# Substitutions in a nanobody against 3-dehydroquinate dehydratase

The target is 3-dehydroquinate dehydratase from Carnobacterium: MKIVIINGPNLNFLGTREPEIYGTQTLEEIESKIQKYAETQEVDCSFFQSNSEGELIDRIQQAHMDKADGIVLNPAAYTHYSYAIHDAVKSIMIPTVEVHLSAIHARESFRKESVIASACIGQISGFGPTGYLLAIHALKEVIK

The starting nanobody, numbered sequentially along its chain: EVQLVESGGGLVQAGGSLRLSCVASGIILELADMAWYRQPPGNERDWVATIVGRLIDYADSVKGRFTVSRDNAKNTLYLQMNSLEPEDTATYYCWDEDLDIWGQGTLVTVSS

Backbone model:
């Protein structure tokens, strides 16, 4: 089973603030935790992060070309306004779980809503890095 | 190192104006999901304004009086506060939603 983990803008800066005081893990530390979990689940994971909307779209389309079984997507700020990412996810028809570290449902205004969510099979928010592990589990349950 | 630092708070008379700054270091502010919150004395934090991409929205209580903007060259977020009222008295915070990072806050006191 092949699952692609895709992270959007600024997520490459996770944990570069004093992480011992604030408890925030780096993206590399999060990916290592995901990789360890994926191995226990017999899942082959690949990781991608970009600040570019176009590069995120290209990577989503490449998942189709690579015949990936699932996608875990944290679109970061694009969550609220990238209809282009929405359309990319919808067009390739690969089961996609949207992930957010913080609870988007507790946000105000348009930040409560994802313009990408309707192309996804589900959304997991507010569990920090554990949300990625939960997304892999969810994909395993719905695939085969 | 990622850090958000607010400044520009102070004491102002009702009807007056202040401009708050939030200097972001270690992130690309143009690509960030940013918000202003405020915490009145003895109360919980209230949402004030959000800016992400070109999308901007305000709480009803500040709409028409407050304006959020960015200077991407300075990696700085601004909150222009006009027609200040005593109920605007609070500590004002900037927040990066996706990284879950808060600034330390800047105190605004509006006297009658």
């Amino acid at each position: 089973m092949k699952i692609v983990i895709i992270n959007g803008p600024n997520l490459n800066f996770l944990g570069t603030r004093e992480p011992e005081i604030y408890g925030t893990q780096t993206l590399e530390e999060i990916e290592s935790k995901i990789q360890k979990y994926a191995e226990t689940q017999e899942v082959d994971c690949s990781f991608f992060q970009s600040n570019s909307e176009g590069e995120l779209i290209d990577r989503i389309q490449q998942a189709h070309m690579d015949k990936a079984d699932g996608i875990v997507l944290n679109p970061a700020a694009y969550t609220h306004y990238s209809y282009a990412i929405h359309d990319a996810v919808k067009s390739i028809m690969i089961p996609t779980v949207e992930v957010h570290l913080s609870a988007i449902h507790a946000r105000e205004s348009f930040r409560k809503e994802s313009v990408i969510a309707s192309a996804c099979i589900g959304q997991i928010s507010g569990f920090g890095p554990t949300g990625y592990l939960l997304a892999i589990h969810a994909l395993k349950e719905v695939i085969k | 190192e990622v850090q958000l630092v607010e400044s520009g708070g102070g004491l102002v008379q009702a009807g007056g104006s202040l401009r708050l700054s939030c200097v972001a270091s270690g992130i690309i502010l143009e690509l960030a999901d940013m918000a202003w919150y405020r915490q009145p004395p003895g109360n919980e934090r209230d949402w004030v304004a959000t800016i992400v991409g070109r999308l901007i929205d305000y709480a009803d209580s500040v709409k028409g009086r407050f304006t959020v903007s960015r200077d991407n060259a300075k990696n700085t977020l601004y909150l222009q506060m006009n027609s200040l009222e005593p109920e605007d008295t609070a500590t004002y915070y900037c927040w990066d939603e996706d990284l879950d990072i808060w600034g330390q806050g800047t105190l605004v006191t509006v006297s009658s």

All structures and effects on binding described here are computed, with outcomes drawn from an interface score rather than from experiment.

## 1. What does D33S do in CDR1?

The nanobody's Asp33 touches the target's Ala77, hydrogen-bonds to His80 and forms salt bridges with Arg107 and Arg111. With serine, the design is superior by the score and becomes the best so far. Ser33 keeps only the Ala77 contact, so the contacts do not readily explain the gain.

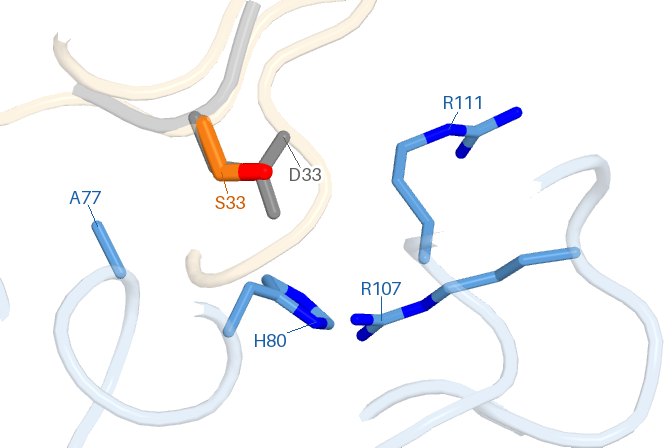
D33S near the target's Ala77, His80, Arg107 and Arg111, with the old side chain gray, the new one orange and target residues blue. Here and below, any dashes link polar atoms that lie close in one sampled model; the text follows the consensus of the predictions, so the two can differ.

## 2. How does D100E fare in CDR3?

Asp100 rests against the target's Ser102. The variant scores about the same and is not kept. Glutamate preserves both the charge and the contact, so its extra length seems to matter little.

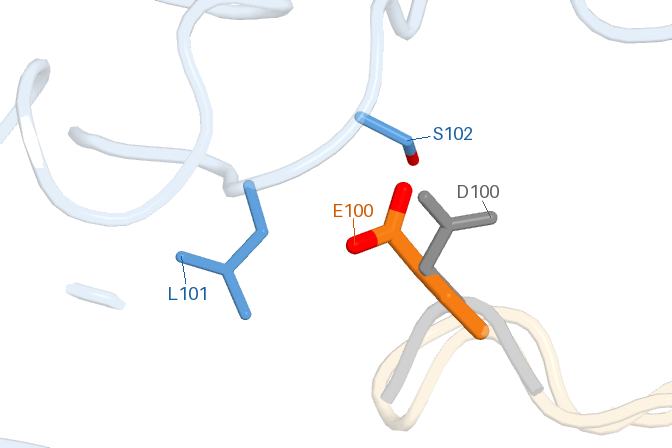
D100E beside the target's Leu101 and Ser102.

## 3. What follows from L99M/I101V?

In CDR3, Leu99 contacts the target's Asn10, Leu11 and Leu14, while Ile101 has no stable partner. This pair is expected to be a weaker binder and is dropped. Met99 adds the target's Phe13, but the nanobody's Ile27 loses it, and Val101 makes no lasting contact. Flexible methionine may fit less well, though neither substitution is tested alone.

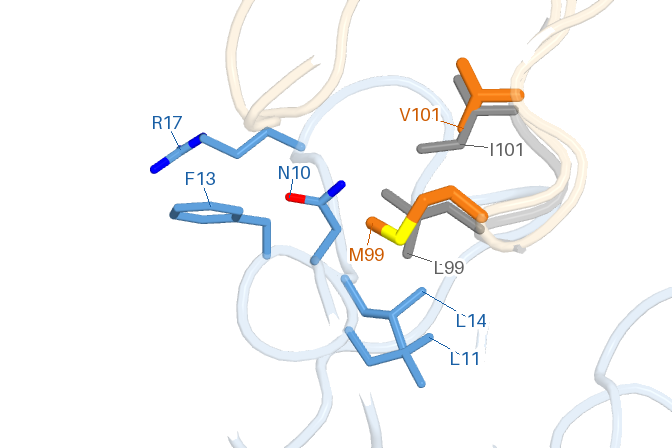
L99M/I101V with the target's Asn10, Leu11, Phe13, Leu14 and Arg17.

## 4. What happens with S33Y/T50P?

Ser33 touches the target's Ala77; Thr50, in CDR2, lies against Phe110 and hydrogen-bonds to Arg111. The result is far inferior by the score and is discarded. The nanobody cannot be placed reliably, so its new contacts are unknown. Tyrosine may crowd the site, or proline may distort the backbone.

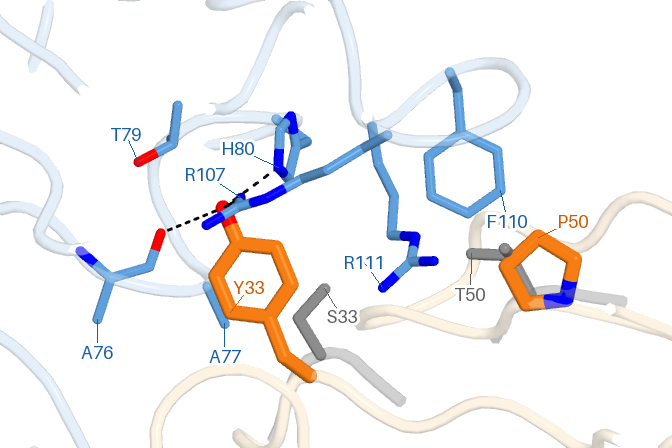
S33Y/T50P with target residues including Ala77, His80, Phe110 and Arg111.

## 5. How does T50N perform?

Thr50 again starts out against the target's Phe110 and Arg111. Asparagine gives a design expected to bind more strongly, and it is carried forward. Asn50 hydrogen-bonds to the target's Ser109 instead, while the nanobody's Glu97 gains a bond to His80. An amide, able to donate and accept hydrogen bonds, may suit this polar loop.

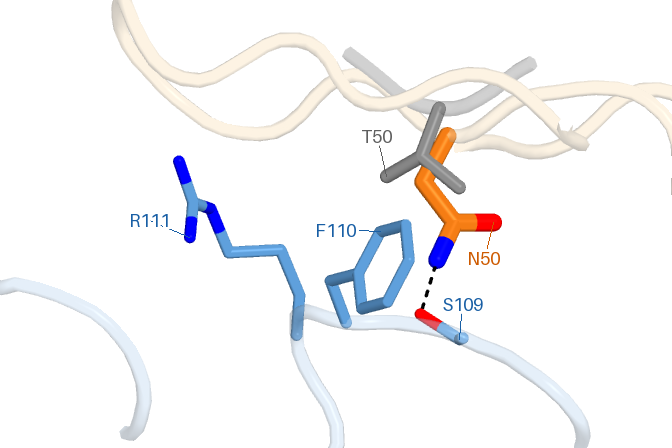
T50N beside the target's Ser109, Phe110 and Arg111.

## 6. What does E97D change?

Glu97, in CDR3, hydrogen-bonds to the target's His80, makes a backbone bond with Ser102 and touches Ile104. The score is essentially unmoved, so glutamate stays. Asp97 gives up His80 and Ile104 for salt bridges with Arg107 and Arg111, apparently an even trade.

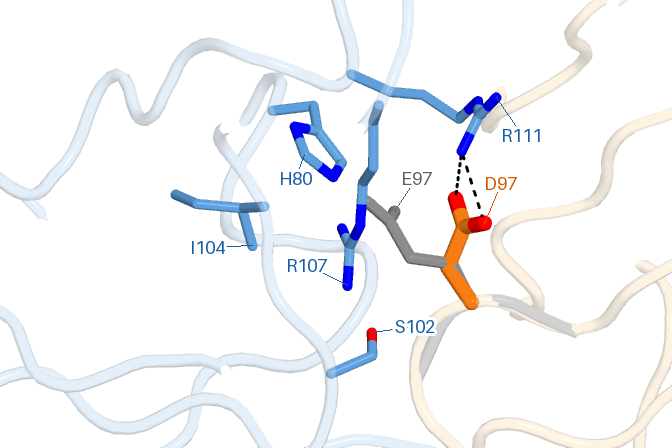
E97D among the target's His80, Ser102, Ile104, Arg107 and Arg111.

## 7. Where does S33D/D57S lead?

Ser33 contacts the target's Ala77, and Asp57, in CDR2, contacts Phe110. A much weaker binder is expected, and the pair is rejected. Asp33 touches Ala77 without regaining its salt bridges, and Ser57 has no consistent partner. An unpaired charge and the lost Phe110 contact could both contribute.

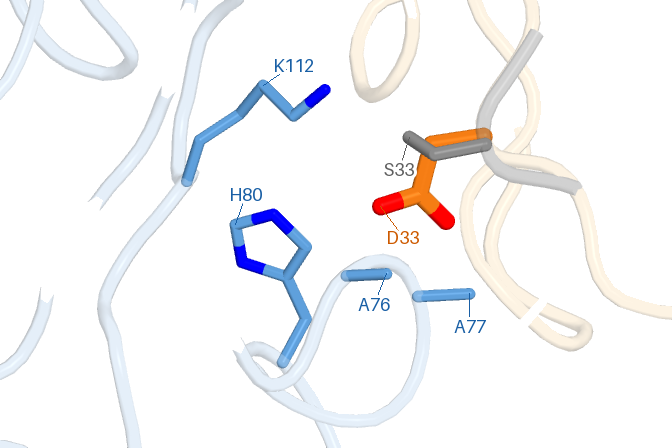
S33D with the target's Ala76, Ala77, His80 and Lys112.

## 8. What about S33D/L55K?

Ser33 sits against the target's Ala77, while Leu55, in CDR2, only grazes His80 and Tyr81. The variant is inferior by the score and is set aside. Asp33 recovers its His80 bond and both salt bridges, and Lys55 meets Phe110, but the nanobody's Glu97 loses His80. Together with step 1, this suggests that aspartate here costs more than its bridges repay, although lysine may share the blame.

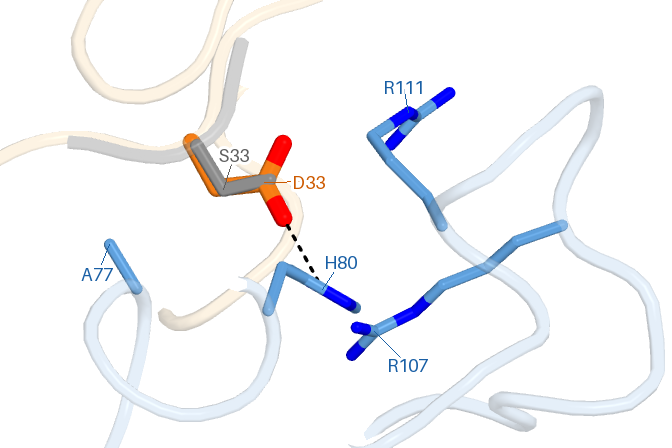
S33D with the target's Ala77, His80, Arg107 and Arg111.

## 9. What comes of D98Y/D100L?

In CDR3, Asp98 touches the target's Ala76 and hydrogen-bonds to the backbone of Ala77; Asp100 touches Ser102. Superior by the score, this becomes the best design so far. Tyr98 contacts the target's Ala76, Ala77, His100 and Arg107 and hydrogen-bonds to His80 and Arg107, whereas Leu100 just brushes Pro19 and Ser102. The ring probably fills space that aspartate left open, but this step cannot separate the two substitutions.

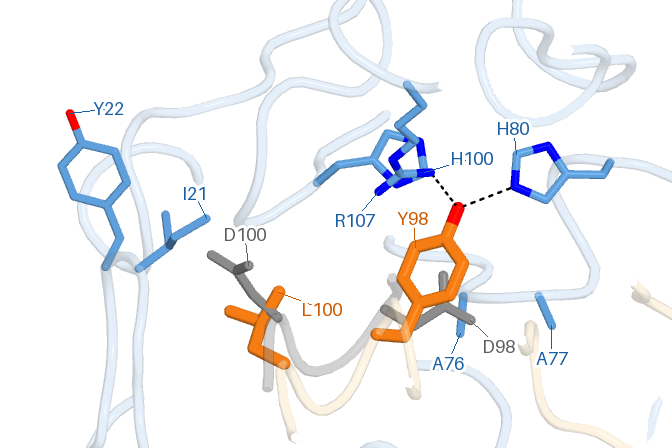
D98Y/D100L with target residues including Ala76, Ala77, His80, His100 and Arg107.

## 10. How does I27L compare?

Ile27, in CDR1, leans on the target's Phe13. Predicted binding is about equal, and isoleucine is retained. Leu27 only skims Asn10 and Phe13, while the nanobody's Gln3 gains a hydrogen bond to the target's Glu18. Either hydrophobic shape seems acceptable.

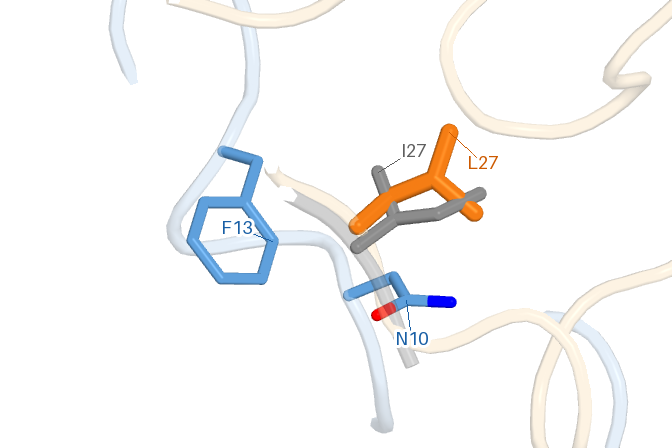
I27L near the target's Asn10 and Phe13.

## 11. What is the effect of L55M?

Leu55 now lies against the target's His80 and Phe110. Methionine is neither superior nor inferior by the score and is not adopted. It keeps both contacts and adds Tyr81, suggesting that this aromatic patch accepts either nonpolar chain.

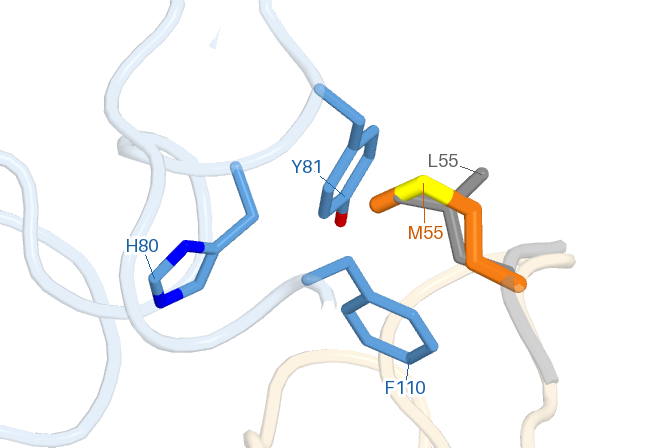
L55M against the target's His80, Tyr81 and Phe110.

## 12. How does I28L/L99E turn out?

Ile28, in CDR1, makes a backbone hydrogen bond with the target's Asn10 and touches Asn51; Leu99 contacts Phe13 and Leu14. The design is expected to bind far more weakly and is dropped. Leu28 keeps the bond but loses Asn51. Glu99 trades its hydrophobic contacts for Asn10 and a bond to the Leu14 backbone. A charge probably suits this greasy patch poorly, though both substitutions may contribute.

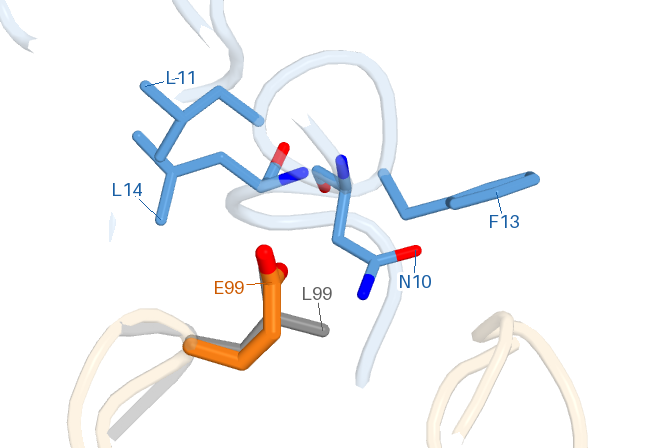
L99E beside the target's Asn10, Leu11, Phe13 and Leu14.

## 13. What does L31H/G53P bring?

Leu31, in CDR1, contacts the target's Pro9 and Asn51, and Gly53, in CDR2, lightly touches Tyr81. By the score the pair is greatly inferior, and it is not kept. His31 adds a hydrogen bond to the target's Tyr78 and Pro53 presses against Tyr81, but the nanobody's Val52 and Leu55 both lose His80. Proline may bend CDR2 out of position, or polar histidine may be costly to bury.

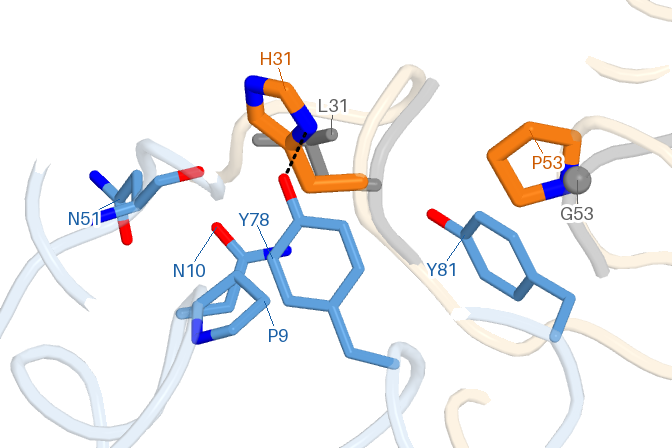
L31H/G53P with the target's Pro9, Asn10, Asn51, Tyr78 and Tyr81.

## 14. What happens with L99F?

Leu99 nestles against the target's Phe13 and Leu14. With phenylalanine a much weaker binder is expected, so leucine remains. Phe99 keeps both contacts and adds Asn10, yet the nanobody's Val2 loses Phe13, and Tyr98 loses its His100 contact and Arg107 bond. The larger ring seems to displace its neighbours.

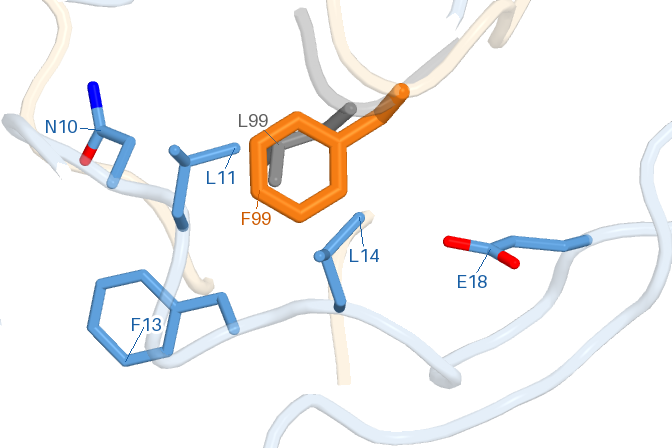
L99F among the target's Asn10, Leu11, Phe13, Leu14 and Glu18.

## 15. How does V52E/E97Y fare?

Val52, in CDR2, sits among the target's Ala77, His80, Tyr81 and Phe110; Glu97 now forms salt bridges with Arg107 and Arg111. The variant is far inferior by the score and is discarded. Both new residues keep the same neighbours, but Glu52 brings charge into a largely nonpolar site and Tyr97 cannot form salt bridges. Either could explain the drop.

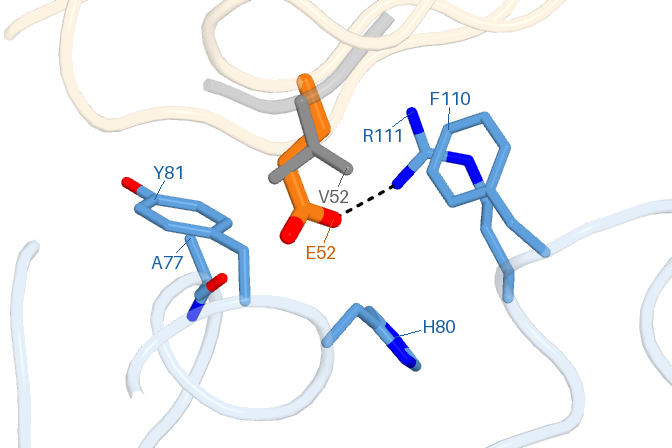
V52E with the target's Ala77, His80, Tyr81, Phe110 and Arg111.

## 16. What results from N50T/G53N?

Asn50 now touches the target's Phe110 and hydrogen-bonds to Arg111 and the Glu108 backbone; Gly53 grazes Tyr81. Expected binding hardly changes, and the pair is not adopted. Thr50 loses only the Glu108 bond, while Asn53 settles against Tyr81. The effects may cancel, or asparagine at 50 may matter less than it did in step 5.

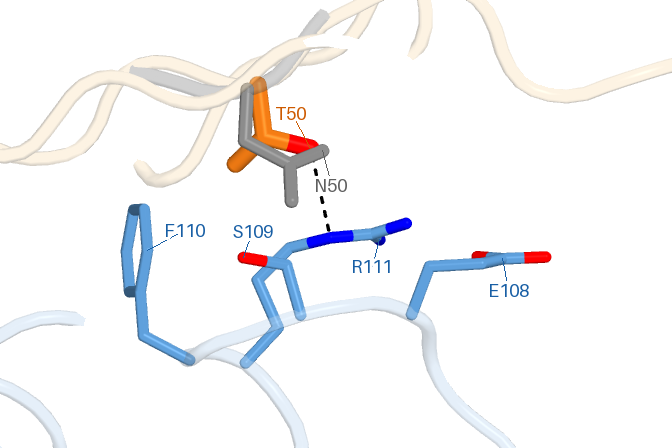
N50T beside the target's Glu108, Ser109, Phe110 and Arg111.

## 17. What does Y98T do?

Tyr98 contacts the target's Ala76, Ala77 and His100 and hydrogen-bonds to His80 and Arg107. Threonine is inferior by the score, so tyrosine stays. Thr98 touches only the target's Leu11, presumably being too short to reach the rest. This single substitution supports a real role for tyrosine in step 9.

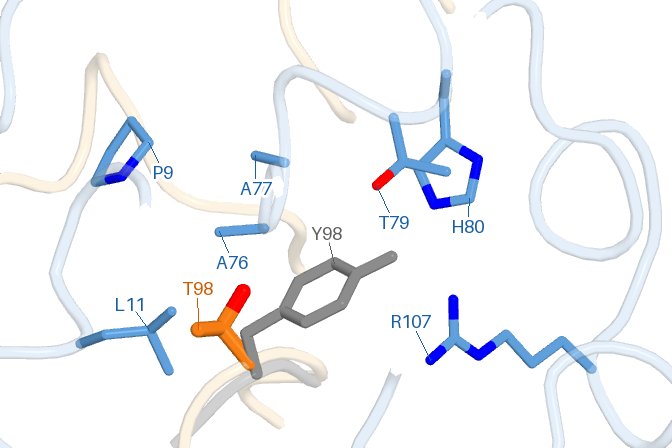
Y98T with target residues including Leu11, Ala76, Ala77, His80 and Arg107.

## Which design is best, and what does this target want?

The best design, from step 9, carries D33S/T50N/D98Y/D100L. It has a confidently modelled interface and is expected to be a far stronger binder than the start.

Its sequence: EVQLVESGGGLVQAGGSLRLSCVASGIILELASMAWYRQPPGNERDWVANIVGRLIDYADSVKGRFTVSRDNAKNTLYLQMNSLEPEDTATYYCWDEYLLIWGQGTLVTVSS

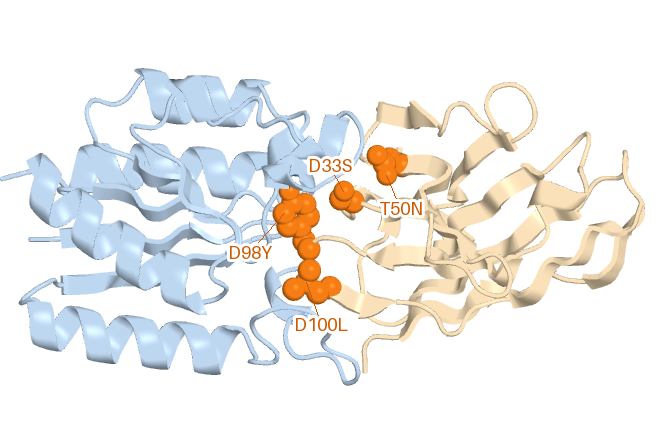
The final complex, with the target pale blue, the nanobody pale orange and side chains that differ from the start as orange spheres.

The predictions favor tyrosine at nanobody position 98, reaching the target's His80 and Arg107, and leucine at 99, against Phe13 and Leu14. They prefer serine to aspartate at 33 and accept either acid at 97, near the target's Arg107 and Arg111. Position 50 suits a small hydrogen-bonding side chain, with asparagine ahead when tested alone.

Nonpolar residues supply much of the rest: the nanobody's Ile27, Ile28 and Leu31 meet the target's Phe13, Asn51 and Pro9, while Val52 and Leu55 cover His80 and Phe110, with Asp57 alongside. Positions 27 and 55 tolerate similar hydrophobic replacements.

The predictions disfavor phenylalanine at 99 and threonine at 98. With less certainty, since they were tested in pairs, they also argue against charge at 52, 55 or 99, proline at 50 or 53, bulk at 33, and removing the acid at 57 or 97. Extra contacts or salt bridges alone do not ensure stronger predicted binding.